The surface this binder covers is a patch of strands and loops on an NfeD-like C-terminal domain-containing protein from Actinomycetota, with exposed valines and leucines alongside polar and charged side chains. The binder is a 125-residue nanobody, numbered sequentially along its chain.

Target: MTPTSPLGSQVPDDASQDLVGTIGWVTVPIVIGHPGEVVVPVRGGTEAFAAWSDEPVAKNTRVVVVECRTARSVSVSPLNLG

Starting design: EVQLVESGGGLVQPGGSLRLSCAASGVTSGAYYMGWFRQAPGKGREFVATHIVEGSGYRTNYADSVKGRFTISRDNAGNSVYLQMNSLRAEDTAVYYCLFVFDSPSNPSALDAYWGQGTQVTVSS

Modelled complex:
Amino acid sequence: MTPTSPLGSQVPDDASQDLVGTIGWVTVPIVIGHPGEVVVPVRGGTEAFAAWSDEPVAKNTRVVVVECRTARSVSVSPLNLG
Amino acid sequence: EVQLVESGGGLVQPGGSLRLSCAASGVTSGAYYMGWFRQAPGKGREFVATHIVEGSGYRTNYADSVKGRFTISRDNAGNSVYLQMNSLRAEDTAVYYCLFVFDSPSNPSALDAYWGQGTQVTVSS
């Protein structure tokens, strides 16, 4: 893993900052207090991340990544497209 | 060509207030998601507030650090979002960015996210 922080970032563990604002979808439901899983597009493909939310989010719900918690986990906000 | 423009940033004393605006142009429908993020020097971009369309209403959410002090709102057409910032503190100093999600113009069953250029907020004596 060679990528480091975006230009202008000096914060440790900011390697996944480019995911904020990315739209993905839930593959494992998110429940309060327990993460689910989302898949997001990254550099020519998709990657799965553990996903946290302040509310339950059902499988197949579209989401926006609002925070990169670790290199492999994110906080998401559900899009209510209906 | 969707364009988002933030405005309303500036220099303000601690305890003061500012109102940020973000206006979208080049769109034909309202956004599904409108959010505010901020980035302080040397830090990652952090979530501040979100406004999500939900049926005929909406849902808002706030970072713990701004709850009770900041209020997100939008215009009736859904192409402008606002952030009322009260009781400002030095820790609120950052570049503030808006993020909108619309239907993709090139693929109507897909979504695109758009960022604004950012507006500087500085809280200092």

All structures and effects on binding are computed predictions, not measurements. Each step alters the working design, the best one so far, and is compared with it. Changes always refer to binder residues.

What is I52R+V53A expected to do to binding? Both old CDR2 residues graze target N80, and I52 also brushes S77 and P78. The pair is expected to enhance binding and joins the working design. R52 forms a salt bridge with target E55, hydrogen-bonds to S77 and lies against P78, while A53 still only grazes N80. Arginine's reach and charge probably explain the gain, although binder E54 now sits near the similarly charged target E55.

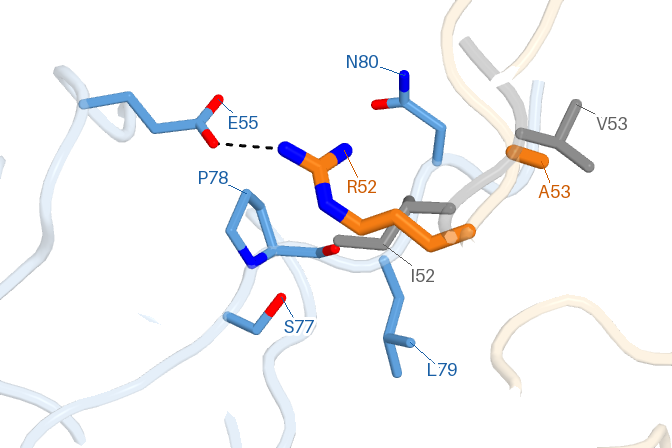
I52R+V53A beside target E55, S77, P78 and N80, with old side chains gray, new ones orange and target residues blue. Each close-up shows one of several predicted models, with close polar atoms joined by dashes; only those that persist from model to model count as bonds in the text.

Does E54D+L99Y damage binding? Binder E54 lies near target E55, and L99 in CDR3 rests on target G21. It does: predicted binding suffers badly, and no reliable placement emerges. Aspartate keeps the negative charge and tyrosine may crowd the target's strand, but neither change is tested alone.

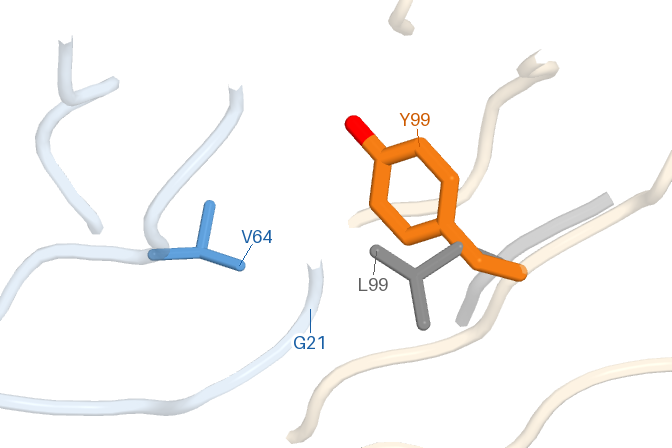
L99Y, laid onto the earlier pose, near target G21 and V64.

How does Y32I+G55Y+A113W compare with the working design? Y32 in CDR1 touches target L81, G55 in CDR2 skims N80, and A113 in CDR3 meets I23. The variant outperforms it in predicted affinity and is carried forward. I32 now meets target N80, Y55 meets L81, and W113 covers I23. The binder shifts, gaining framework hydrogen bonds from R45 to target D18 and V20 but losing a few contacts, including R52's bond to S77. A larger nonpolar face on I23 may help, though the three changes share the credit.

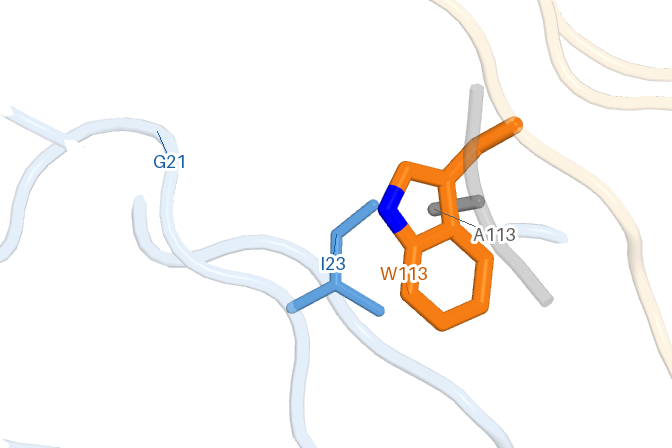
A113W beside target G21 and I23.

What effect is expected from E54D+L99Y on this updated design? Binder E54 remains near target E55, while L99 now only brushes target I23 and V64. The pair is expected to diminish binding sharply, again leaving the placement uncertain. Light contact at L99 need not mean there is room for a ring.

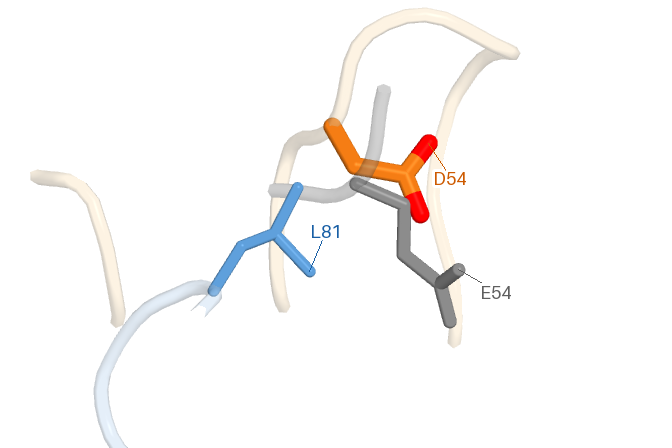
E54D, laid onto the earlier pose, near target L81.

Is E54D+Y55G+L99Y harmful to binding? Binder E54 and L99 sit as before, and Y55 leans on target L81. It is: modelled binding falls steeply, with no dependable pose. Removing the ring at binder position 55 does not rescue the other two changes.

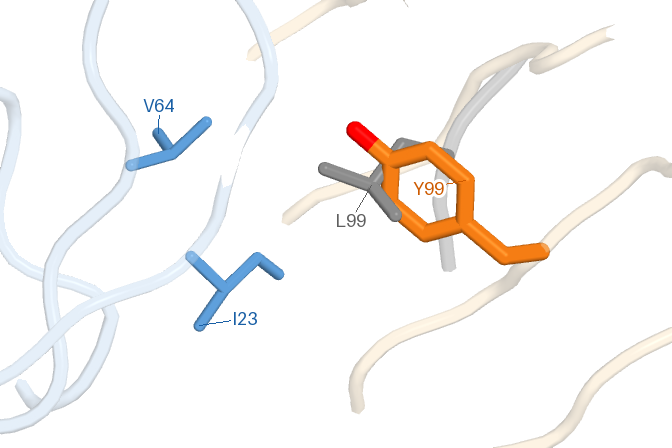
L99Y near target I23 and V64.

How does R52Y+E54R measure up? Binder R52 pairs with target E55, hydrogen-bonds to the P78 backbone and touches P78 and L79, while binder E54 is also near E55. The variant falls far short in predicted affinity and has no convincing pose. Moving the positive charge two positions along apparently cannot replace what R52 provides.

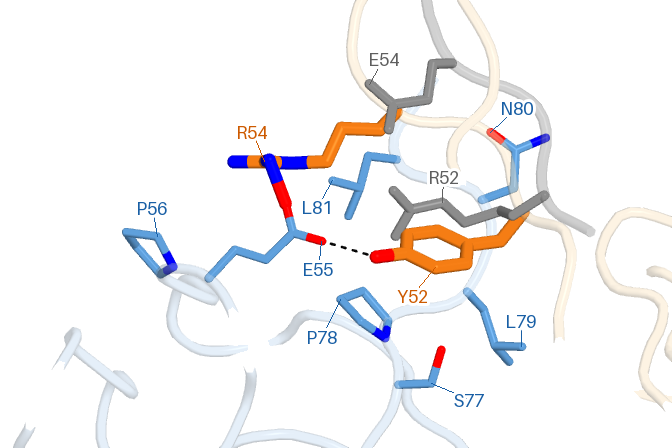
R52Y+E54R among target E55, S77, P78, L79 and L81.

What should Y33V+R59W do to binding? Y33 in CDR1 rests on target L79, and R59 in CDR2 makes a salt bridge with target E55. Binding is expected to weaken greatly. The binder shifts, and V33 still reaches L79, but W59 finds no lasting contact. Losing a charge pair is a plausible cause, as is the smaller side chain at 33.

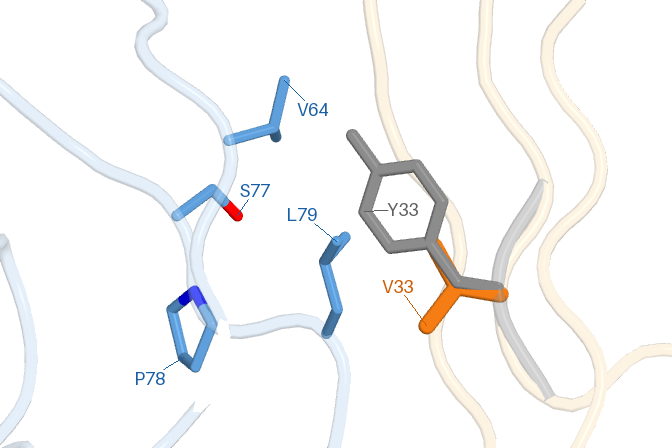
Y33V beside target V64, S77 and L79.

Does I32K+L99S hurt binding? Binder I32 lies against target N80, and L99 lightly touches target I23 and V64. It does: predicted binding drops heavily, and the complex is unresolved. Both changes trade a greasy side chain for a polar one, which could disturb the interface or the binder's own packing.

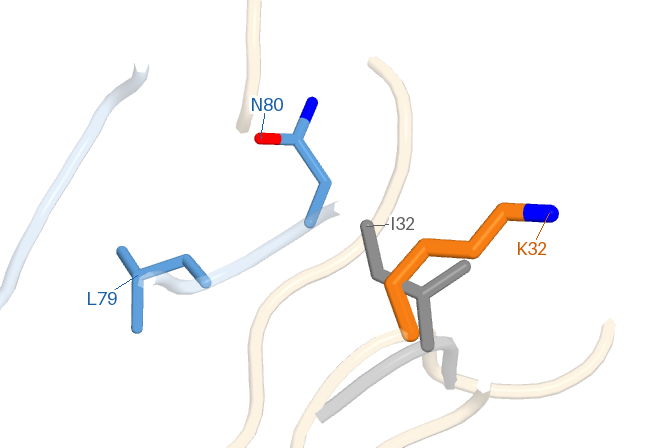
I32K, laid onto the earlier pose, near target L79 and N80.

Where does Y55K+L111Y stand against the working design? Binder Y55 touches target L81, and L111 in CDR3 sits against target R62 and L79. It falls short in predicted affinity. In a shifted pose, K55 meets target G82, and Y111 keeps R62 and hydrogen-bonds to N80 but leaves L79. Binder Y33 gains contacts with V64 and S77. The lost packing on two target leucines may outweigh these additions.

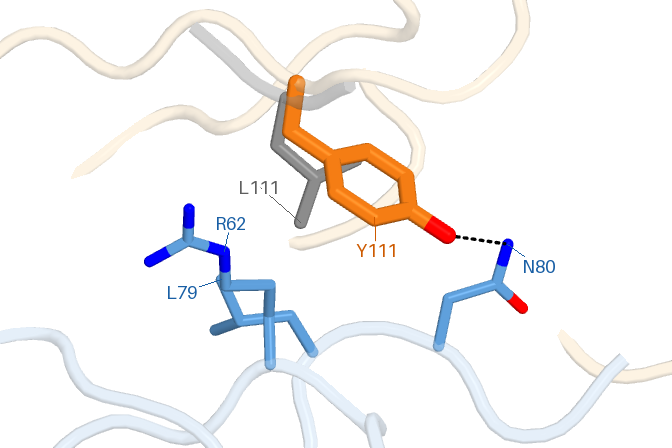
L111Y beside target R62, L79 and N80.

What is the expected effect of R52G+V101A+L111M? All three old residues touch target L79, with R52 also holding E55 and P78, and L111 meeting R62. Binding is expected to diminish severely, and no pose is trustworthy. Stripping away a salt bridge while thinning the cover over L79 probably removes too much.

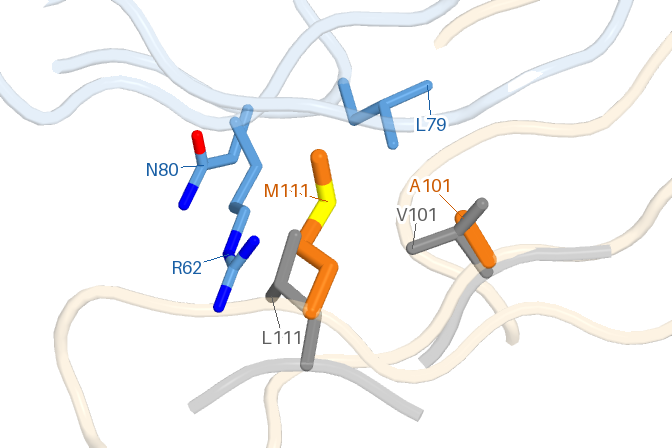
V101A+L111M, laid onto the earlier pose, near target R62, L79 and N80.

Does Y55G+R59K damage binding? Binder Y55 rests on target L81, and R59 pairs with target E55. It doesn't: predicted binding improves, and this becomes the working design. G55 makes no lasting contact, while K59 forms a salt bridge with target D54 and still touches E55. Binder R52 now reaches L81, Y33 gains V64 and a hydrogen bond to S77, and binder E54 is no longer close to target E55. The likely benefit is better charge matching, with each target acid given its own partner.

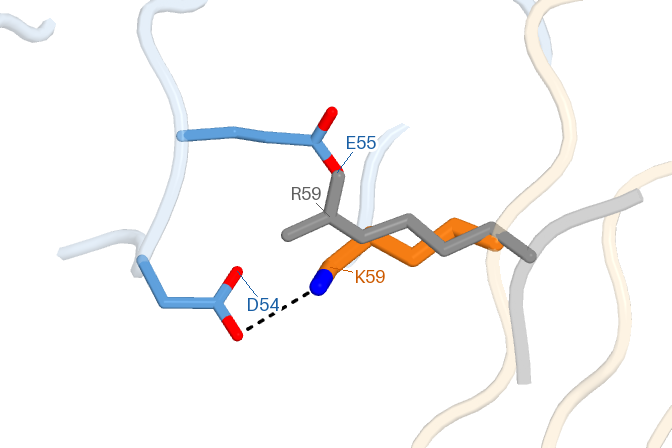
R59K beside target D54 and E55.

How does K59R+N107D+W113S compare? Binder K59 pairs with target D54, N107 in CDR3 has no stable contact, and W113 covers target I23. The variant falls well below the working design in predicted affinity. The binder moves, R59 pairs with target E55 instead, D107 stays unengaged, and S113 only skims G21 and I23. Y33 loses its hydrogen bond, and binder E54 again approaches target E55. Poorer charge matching and an uncovered I23 may both contribute.

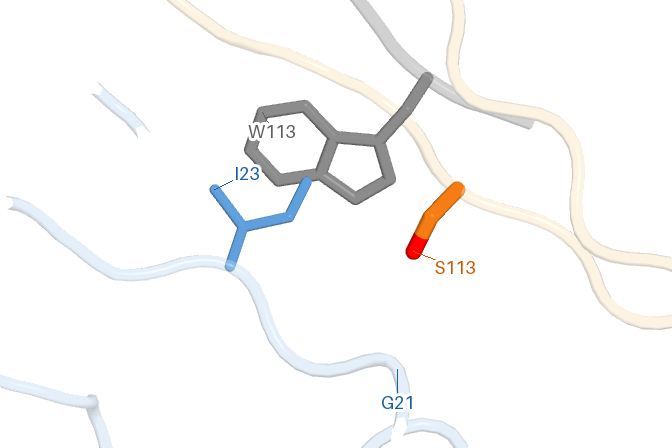
W113S beside target G21 and I23.

What is Y33I+W113S likely to do? Binder Y33 touches target V64 and L79 and hydrogen-bonds to S77, while W113 lies on I23. A large loss of binding is expected, with no reliable placement. Two aromatic faces disappear at once, and isoleucine has no hydroxyl to offer S77.

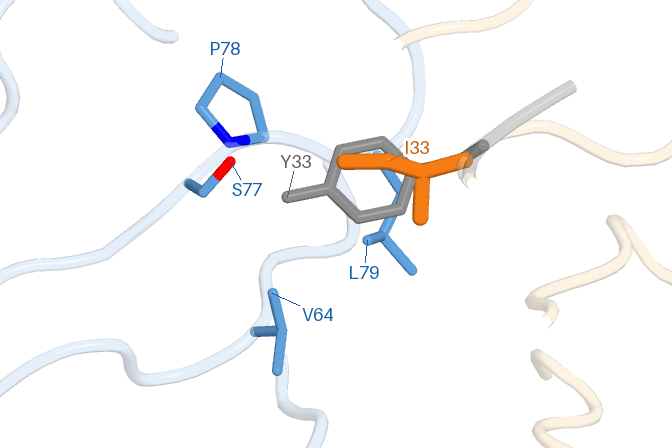
Y33I, laid onto the earlier pose, near target V64, S77 and L79.

Is R52L+A53V+W113A detrimental? Binder R52 links target E55, P78, L79 and L81, A53 has no steady partner, and W113 covers I23. It is: predicted binding suffers greatly, and the pose is uncertain. Leucine cannot make arginine's polar bonds, and alanine offers I23 much less surface.

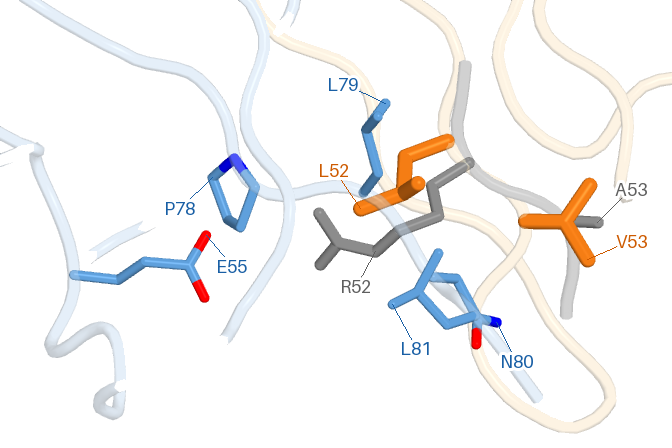
R52L+A53V near target E55, P78, L79 and L81.

How does Y33I+R52I+V101W fare against the working design? The three old residues converge on target L79, with Y33 also bonding to S77 and R52 to E55 and P78. The variant trails far behind in predicted affinity and finds no credible pose. Extra nonpolar bulk seems a poor substitute for those polar bonds, and tryptophan may not fit.

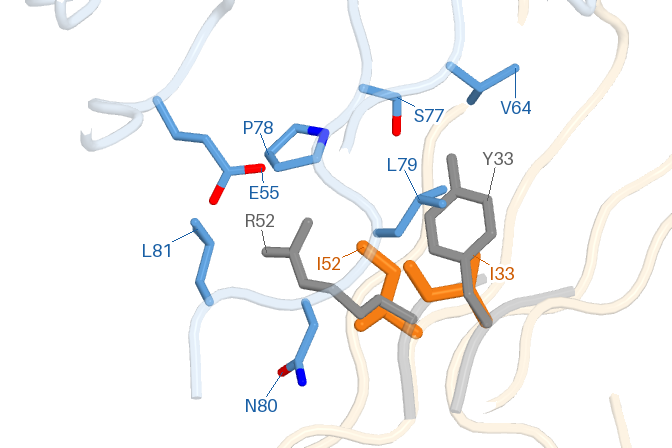
Y33I+R52I, laid onto the earlier pose, near target E55, V64, S77 and L79.

What effect should Y33S+R52K have? Binder Y33 spans target V64, S77 and L79, and R52 spans E55, P78, L79 and L81. Binding is expected to diminish greatly. In a shifted pose, S33 keeps only L79, while K52 retains the E55 salt bridge and touches P78 without the backbone hydrogen bond. Binder K59 loses its bridge to target D54, and S56 its backbone bond to L81. Keeping the charge at 52 appears insufficient, at least once the ring at 33 is gone.

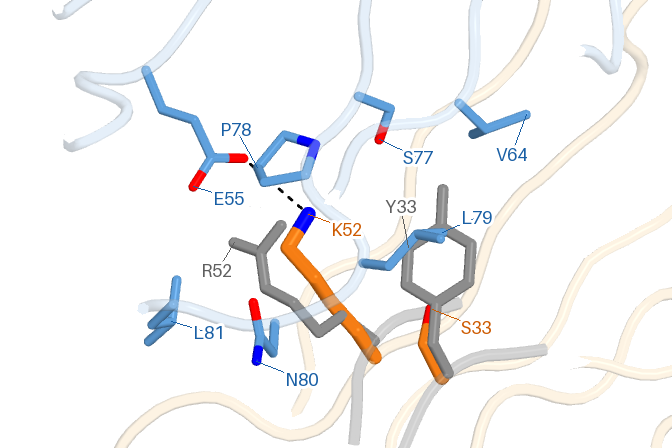
Y33S+R52K among target E55, V64, S77, P78 and L79.

Does R52Q+S56Y impair binding? Binder R52 holds target E55 and P78 through L79 to L81, while S56 in CDR2 touches N80 and bonds backbone to backbone with L81. It does: modelled binding is far weaker, without a dependable pose. Glutamine cannot form the salt bridge, and tyrosine may crowd the close backbone approach.

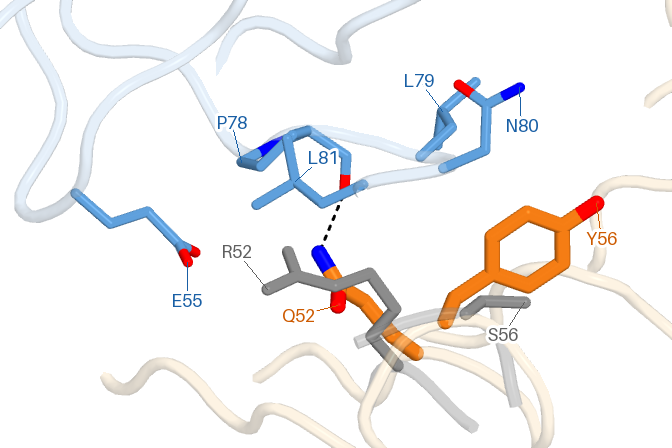
R52Q+S56Y near target E55, P78, N80 and L81.

The best design overall carries Y32I+I52R+V53A+R59K+A113W, with position 55 back to glycine. It is predicted to bind far better than the starting design, with moderate confidence in the modelled interface.

Final design: EVQLVESGGGLVQPGGSLRLSCAASGVTSGAIYMGWFRQAPGKGREFVATHRAEGSGYKTNYADSVKGRFTISRDNAGNSVYLQMNSLRAEDTAVYYCLFVFDSPSNPSALDWYWGQGTQVTVSS

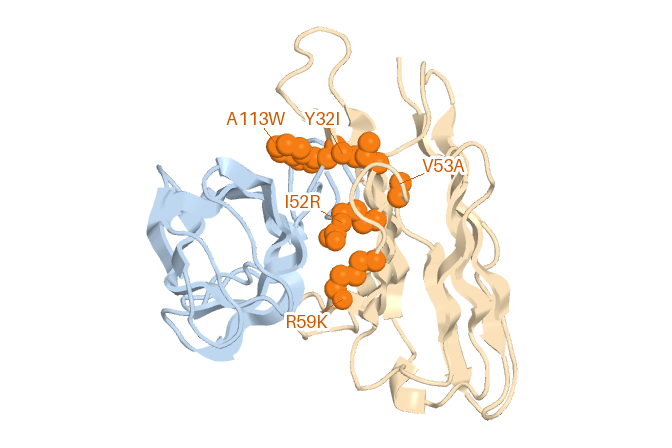
The final complex, with the target pale blue, the binder pale orange and side chains that differ from the start as orange spheres.

For this target, the predictions favor positive side chains facing its acidic loop: binder R52 for target E55, and binder K59 for target D54. Arginine at 52 also reaches the P78 backbone, L79 and L81. They favor aromatic and nonpolar cover elsewhere, with binder Y33 on target V64 and L79 and bonded to S77, W113 on I23, and V101 and L111 around L79. Binder I32 and the small S56 meet target N80, while framework F37, R45, F47 and W115 cover target D18, V20, G21, V64 and V66.

The predictions argue against replacing binder R52 or Y33, shrinking W113, putting tryptophan at 59, or combining E54D with L99Y. Every step alters several residues, so these preferences are firmer for the combinations than for any single change.